The target is the XisI protein from Gemmata.

Target sequence: MDKLTGYRRAVRHVLDGYASWLARPGSSIRYEVVFDPVLDHFELVRFGWDGGRRVHGVMFHLDIIDGKIWVRYDGTDRPIAEELVRAGVPKGDIVLAEHPPEVRPHTGYGVG

Starting nanobody (both chains are numbered sequentially, without an antibody scheme): EVQLVESGGGLVQAGGSLRLSCVASGITISDSSLAWYRQPPGNERDWVATIWFGNTEYADSVKGRFTVSRDNAKNTLYLQMNSLEPEDTATYYCWDLFENIWGQGTLVTVSS

Structure prediction before any mutation:
């Protein structure tokens, strides 16, 4: 099994874990993984109704580019990069893309 | 069928050492991300260590004391635990990312 296939599985596993962790029984708010392994775009989307109010938003946005996992957006206080490390992804293959490129060398993660 | 079977748990005195084994069947461990987790009594499972290819990562609480390794010829994952503390008391599980399967666990009790 090659490295890229493994990273796609790591992303899927981690996003599924967040979806399960965030879900509340009886809530009309859903958390669904959008998993495109063809273009290597991955998201966790939160949507539904909070009372009479429509809710729709991205909780996570990850891309795989040139063998590295780019964290484009992390909408929680439980960092997804740490979960990717626990799944076995080396820190050098994780890019914290919410930071501008000049900050990335100081994060302990990959630079791109 | 993929199976993971842990062994090597037992009672050990604080400061002592113990080696856990996880024998895999139905998968080739050199191709997968494999991890140790532990579940202290009455608590949730906590990540301990992961090995994937040549990359190893450890939880901060075990760094410098625990070493994860594998023997590809025996298709076996190991966790060498040194300088054990009572807080290390837990049921230890191995986990495989690619098949998303867990072993049944092996109990480690560290006495003071």
């Amino acid at each position: 099994m090659d490295k890229l296939t493994g990273y796609r599985r790591a992303v899927r596993h981690v996003l599924d874990g967040y979806a399960s962790w965030l879900a509340r029984p009886g809530s009309s708010i859903r958390y669904e993984v959008v998993f495109d392994p063809v273009l290597d775009h991955f998201e966790l989307v939160r949507f539904g109704w909070d009372g009479g109010r429509r809710v729709h938003g991205v909780m996570f946005h990850l891309d795989i580019i040139d063998g590295k996992i780019w964290v484009r957006y992390d909408g929680t206080d439980r960092p997804i990069a740490e979960e990717l490390v626990r799944a076995g992804v080396p820190k050098g293959d994780i890019v914290l893309a919410e930071h501008p490129p000049e900050v990335r060398p100081h994060t302990g993660y990959g630079v791109g | 069928e993929v199976q993971l079977v842990e062994s090597g748990g037992g009672l050990v005195q604080a400061g002592g050492s113990l080696r856990l084994s996880c024998v895999a069947s139905g998968i080739t461990i050199s191709d997968s991300s494999l991890a140790w987790y532990r579940q202290p009594p009455g608590n949730e499972r906590d990540w301990v260590a992961t090995i994937w290819f040549g990359n190893t990562e450890y939880a901060d609480s075990v760094k410098g004391r625990f070493t994860v390794s594998r023997d590809n010829a025996k298709n076996t994952l190991y966790l060498q635990m040194n300088s054990l503390e009572p807080e290390d008391t837990a049921t230890y599980y191995c986990w495989d990312l690619f098949e998303n399967i867990w072993g049944q666990g092996t109990l480690v009790t560290v006495s003071s």

Every structure and binding outcome here is predicted by computer, not measured.

The first candidate is F53W + N100S. The binder's F53, in CDR2, only grazes target M1, and N100, in CDR3, just reaches target H13. The pair is expected to hurt binding badly, and the starting design remains the parent sequence. No reliable complex emerges, a failure that such faint original contacts do little to explain.

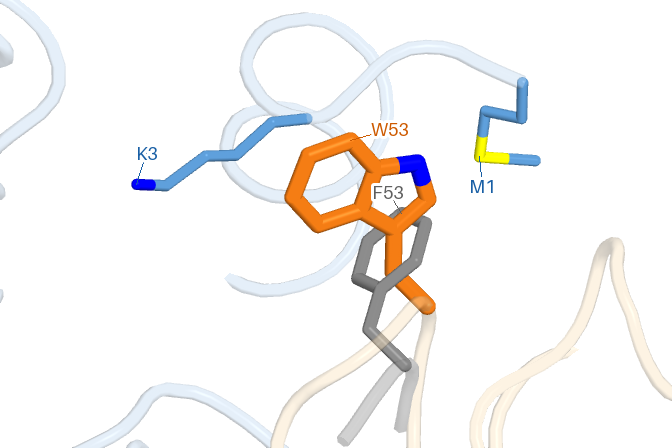
F53W near target M1 and K3, with the old side chain in gray, the new one in orange and target residues in blue. In every panel, a dashed line is a polar contact in that particular model; a bond that most other predictions lack is treated as absent in the text.

F53L + G54D changes the same phenylalanine along with its CDR2 neighbor, a glycine with no consistent target contact. Predicted binding is improved, and this becomes the parent sequence. Neither new residue holds a steady contact, although the binder's L97 now reaches target A87. The benefit may be indirect, perhaps through the shape of the loop.

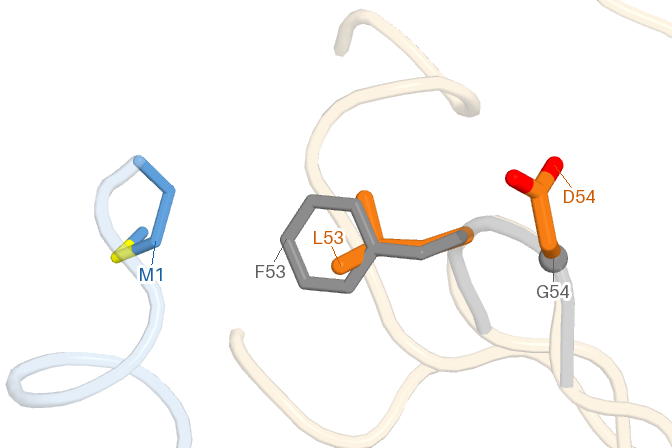
F53L + G54D near target M1.

D31W + S33M alters CDR1, where D31 brushes target M1 and S33 hydrogen-bonds to the backbone of target A87. Predicted affinity is much lower, so the parent stays. The binder cannot be placed with confidence. Methionine has no hydroxyl to make serine's bond, which may matter, though the bulky tryptophan could also contribute.

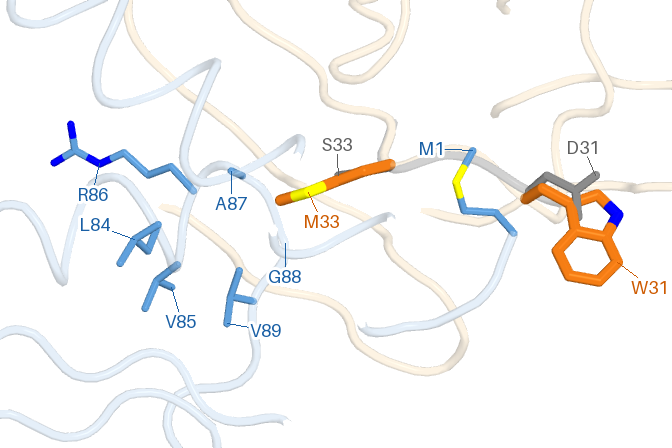
D31W + S33M laid onto the parent's pose, beside target M1 and L84 through V89.

Next is N55F + F98D. In CDR2, N55 hydrogen-bonds to the backbone of target G88 and rests against P90, while F98 in CDR3 lies across target M1, G6 and R9. This candidate is expected to be a weaker binder and is set aside. F55 keeps the P90 contact but loses the bond. D98 forms a salt bridge with target R9 but gives up M1 and G6. The new charge pair apparently cannot repay those losses.

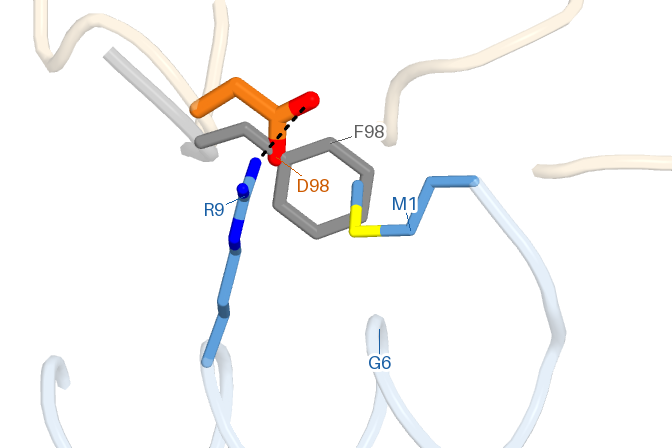
F98D with target M1, G6 and R9.

T50K + N100Q replaces a CDR2 threonine that sits against target R86 and hydrogen-bonds to its backbone, plus the asparagine at the edge of target H13. The combination is predicted to diminish binding sharply and is dropped. It yields no dependable structure of the complex. A long, positive lysine is plausibly a poor substitute for a short hydroxyl-bearing residue next to an arginine.

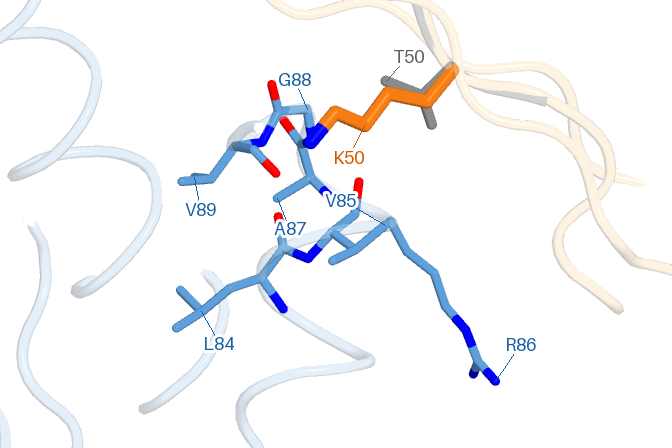
T50K laid onto the parent's pose, beside target L84 through V89.

T50H + W95M changes that threonine again, together with a CDR3 tryptophan that leans on target H13. Predicted binding is greatly reduced, and the parent is kept. The binding position becomes uncertain. Histidine can hydrogen-bond, but its ring may not fit where threonine does, and losing the tryptophan's broad face could add to the damage.

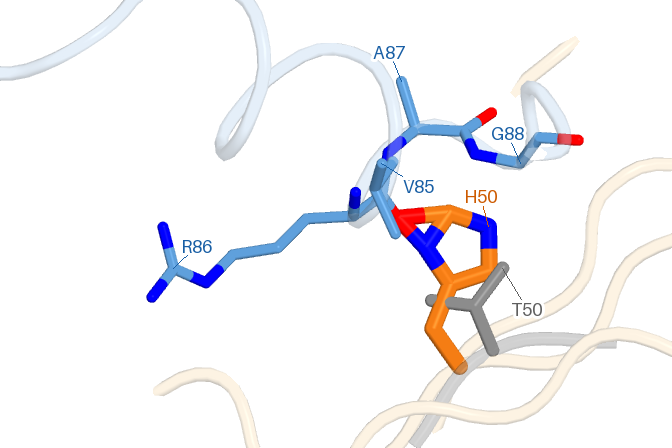
T50H with target V85, R86, A87 and G88.

In T50F + F98L, the residues replaced are the binder's link to the target R86 backbone and the ring covering target M1, G6 and R9. This is expected to be a far weaker binder and goes no further. No convincing complex forms. Phenylalanine cannot supply threonine's hydrogen bond and leucine offers less surface than the ring, so either could be responsible.

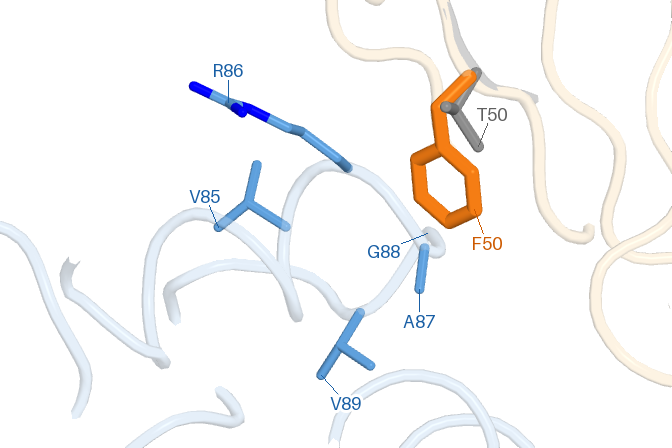
T50F laid onto the parent's pose, beside target V85 through V89.

D31F + S33K returns to the CDR1 pair, with its light touch on target M1 and its bond to the target A87 backbone. Predicted affinity falls steeply, leaving the parent in place. The model finds no clear way to dock the binder. Lysine can donate hydrogen bonds, but it is probably too long to do so from serine's position.

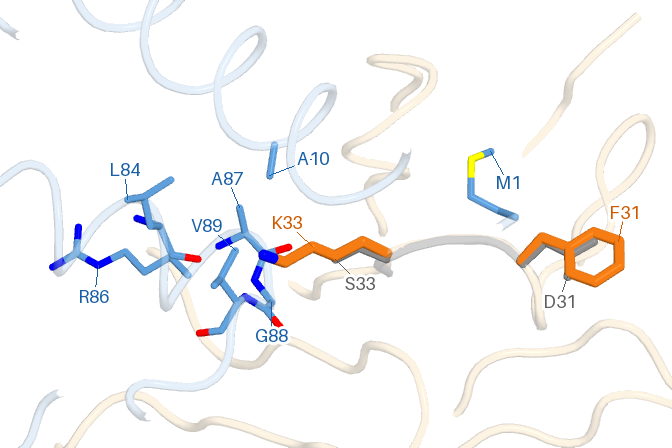
D31F + S33K laid onto the parent's pose, with target residues including M1, A10, A87 and G88.

D31E + S33G keeps the negative charge near target M1 and removes the side chain that bonds to target A87. It is expected to hurt a great deal and is not kept. Again the complex is poorly defined. Since neither replacement adds much bulk, crowding alone is an unlikely explanation, and the missing serine hydroxyl is the common thread among the position 33 variants.

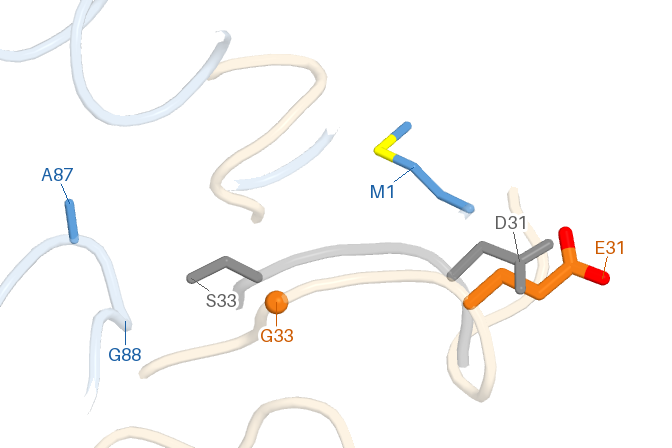
D31E + S33G with target M1, A87 and G88.

E57K + F98L reverses the charge of a CDR2 residue touching target V85 and shrinks the ring over target M1, G6 and R9. Predicted binding drops heavily, so the parent stands. No trustworthy arrangement is found. Lysine may be unwelcome near target R86, but F98L has now appeared in two failures and is also a suspect.

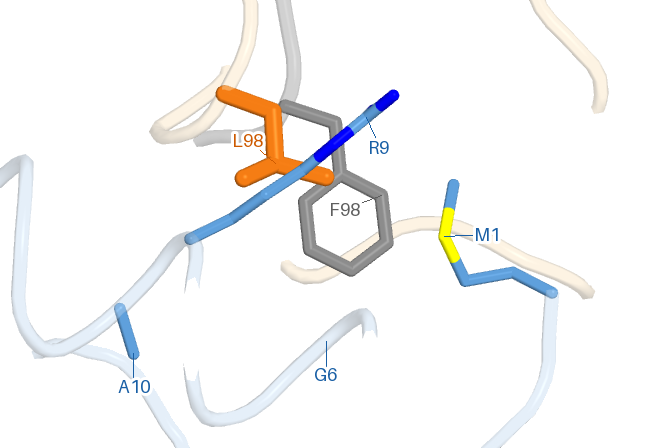
F98L laid onto the parent's pose, beside target M1, G6, R9 and A10.

N55S + F98W shortens the residue bonded to target G88 and enlarges the ring against target M1, G6 and R9. The candidate is expected to bind much more weakly and is discarded. W98 retains those contacts, with a backbone hydrogen bond to R9. S55 still touches target P90 but makes no bond to G88, and the binder's T50 shifts its packing from R86 to G88. The lost bond is a likely cost, though the larger ring may also unsettle the fit.

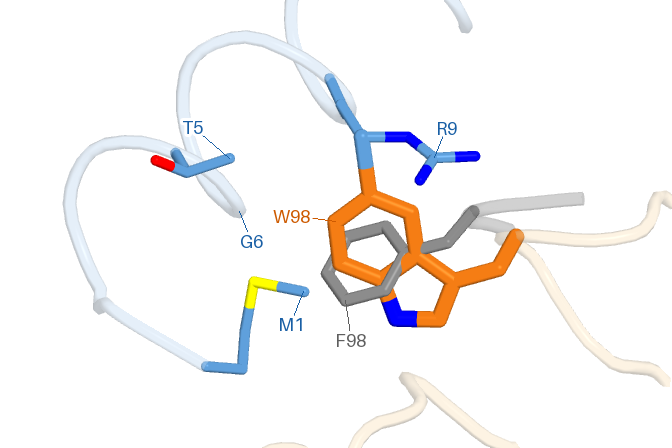
F98W with target M1, T5, G6 and R9.

W52L + L97Y changes both CDR2 and CDR3. W52 lies against target G6, Y7 and G88, and L97 touches target R9, A10, H13 and A87. This pair is predicted to boost binding substantially and becomes the parent sequence. L52 keeps Y7 and G88, while Y97 settles against R86 and A87 and hydrogen-bonds to the R86 backbone. The binder's T50 also gains contact with A87 and G88. A smaller residue at 52 and an added hydroxyl at 97 may together seat this target segment more snugly, but their shares cannot be separated.

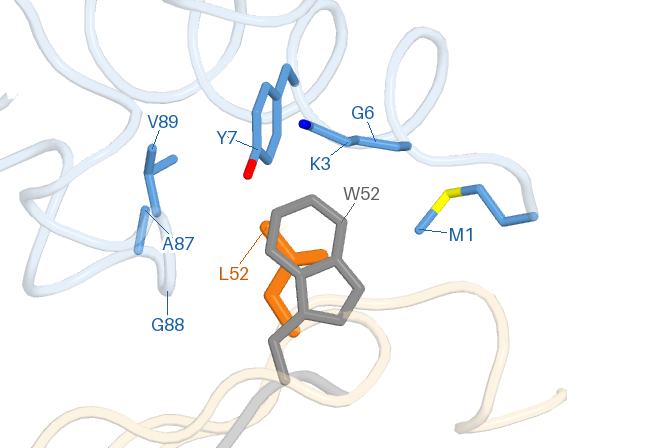
W52L with target residues including G6, Y7 and G88.

L52Y + L53F puts aromatic rings in place of two leucines, the first touching target Y7 and G88 and the second now touching target M1 and K3. Predicted affinity is far lower, and the leucines stay. Y52 gains a hydrogen bond to the target G6 backbone but leaves Y7, and F53 trades K3 for G6. The binder's T50, E57 and F98 each lose a contact, suggesting that the rings push the surfaces out of register.

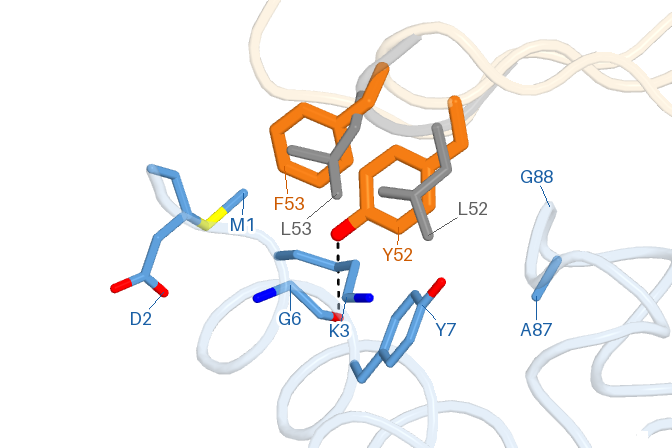
L52Y + L53F with target residues including M1, K3, G6, Y7 and G88.

L52I + Y97I places isoleucine both at the contact with target Y7 and G88 and at the site bonded to target R86. Predicted binding is severely reduced, so neither replacement is adopted. The binder has no well-defined placement. Isoleucine cannot make tyrosine's hydrogen bond, and at 52 its branch near the backbone may fit less well than leucine's.

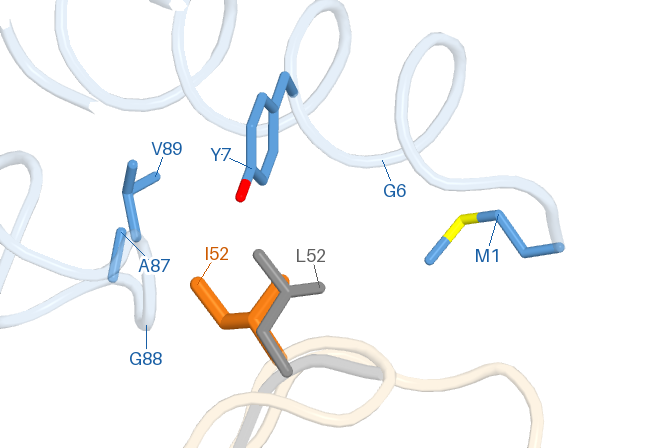
L52I laid onto the parent's pose, with target residues including G6, Y7 and G88.

N55I + Y97T replaces the residues that hydrogen-bond to the backbones of target G88 and R86, respectively. The change is expected to hurt, and the parent is retained. I55 contacts target Y7 and P90, while T97 touches target H13 and bonds to it through its own backbone. Both original bonds are gone, and the new contacts seem to compensate only in part.

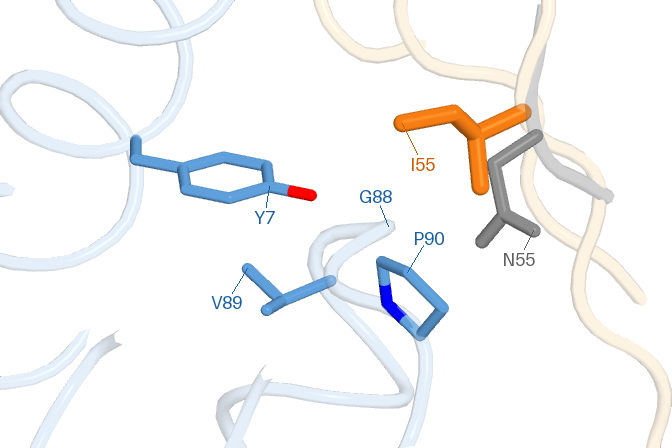
N55I with target Y7, G88, V89 and P90.

T50L + L52T swaps two CDR2 residues. T50 bonds to target R86 and sits along R86 to G88, and L52 meets target Y7 and G88. A much weaker binder is predicted, and the swap is rejected. The complex cannot be modelled reliably. Position 50 loses its hydroxyl and position 52 loses nonpolar reach, so each probably lacks what its site needs.

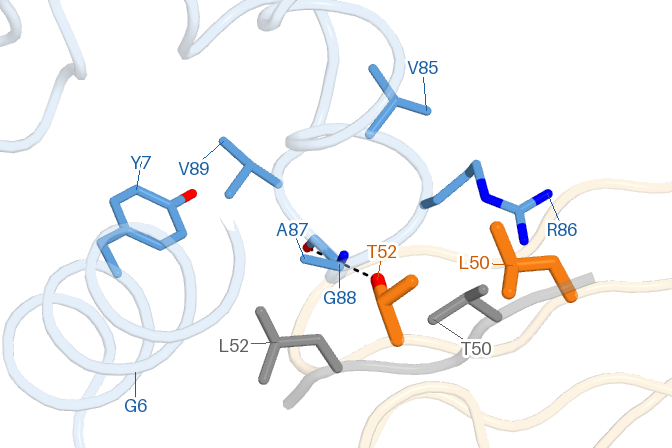
T50L + L52T with target G6, Y7 and V85 through V89.

S30V + L52I changes a CDR1 serine that skims target M1, along with the leucine against target Y7 and G88. The pair is predicted to diminish binding greatly and is left behind. No settled binding mode appears. With S30 so peripheral, this second failure involving L52I hints that side-chain shape matters at 52, although valine may play a part.

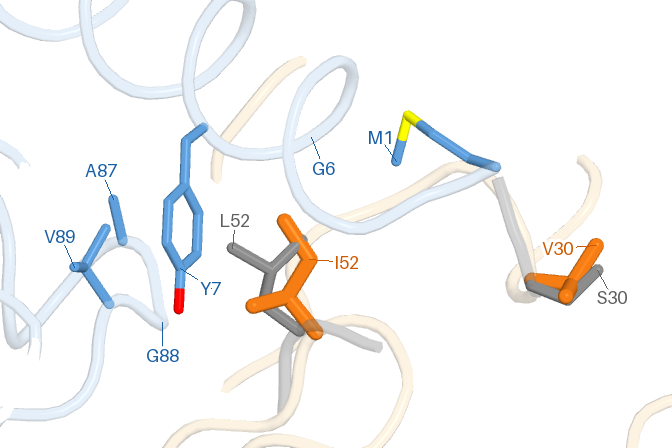
S30V + L52I with target residues including M1, Y7 and G88.

S32P + N55S alters a CDR1 serine on the fringe of target M1 and the asparagine bonded to target G88. Predicted affinity is markedly lower, and the parent carries on. P32 now rests on M1, while the binder's F98 loses that contact. S55 again touches target P90 without bonding to G88, which suggests that serine is too short. Proline may also distort CDR1.

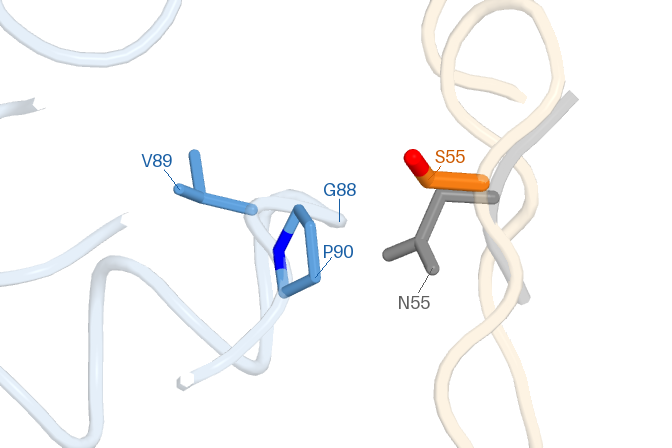
N55S with target G88, V89 and P90.

S33L + N55G replaces the side chains bonded to the backbones of target A87 and G88. This is expected to hurt considerably, so the parent is unchanged. The prediction gives no credible complex. Neither new residue has a side chain able to hydrogen-bond, so two neighboring anchors are probably lost at once.

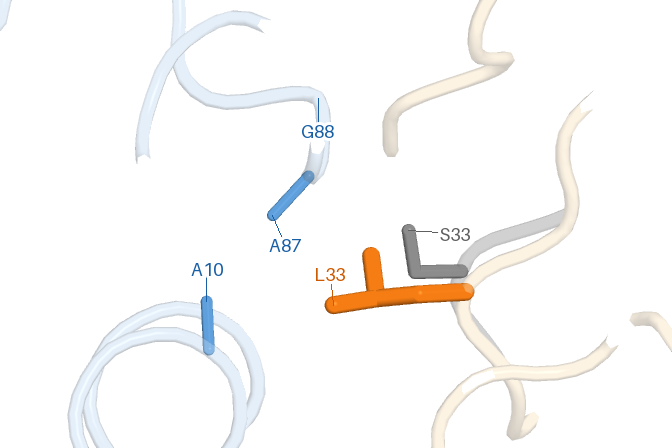
S33L laid onto the parent's pose, beside target A10, A87 and G88.

The best design overall carries W52L + F53L + G54D + L97Y. Its interface is modelled with confidence, and its predicted binding is far stronger than that of the starting nanobody.

Final sequence: EVQLVESGGGLVQAGGSLRLSCVASGITISDSSLAWYRQPPGNERDWVATILLDNTEYADSVKGRFTVSRDNAKNTLYLQMNSLEPEDTATYYCWDYFENIWGQGTLVTVSS

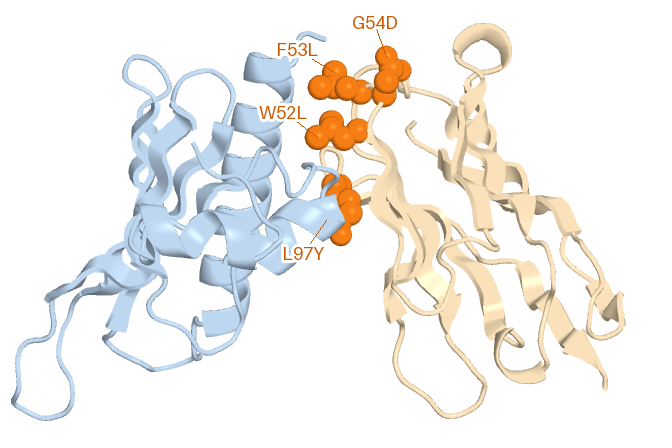
The final complex, with the target in pale blue, the binder in pale orange and side chains that differ from the start as orange spheres.

Above all, the predictions favor a binder that hydrogen-bonds to the backbone of target R86, A87 and G88, where a helix gives way to a loop. The binder does this with small hydroxyl side chains at S33 and T50, an amide at N55 and a tyrosine at Y97. Its W47 and E57 flank these bonds, touching target R86 and V85.

Around the target's N-terminal region, the predictions favor well-fitted nonpolar side chains: binder L52 against target Y7 and G88, L53 against M1 and K3, and F98 across M1, R9, A10 and H13. The binder's D31 adds a backbone hydrogen bond to target R9, while D54 has no steady contact.

They argue against removing or enlarging the polar anchors, placing aromatic rings at both 52 and 53, using isoleucine or threonine at 52, and trading F98 for leucine or for a salt bridge. Because replacements always came in pairs, these preferences are inferences, best supported at binder positions 33, 50 and 55, where varied substitutions all accompanied weaker predicted binding.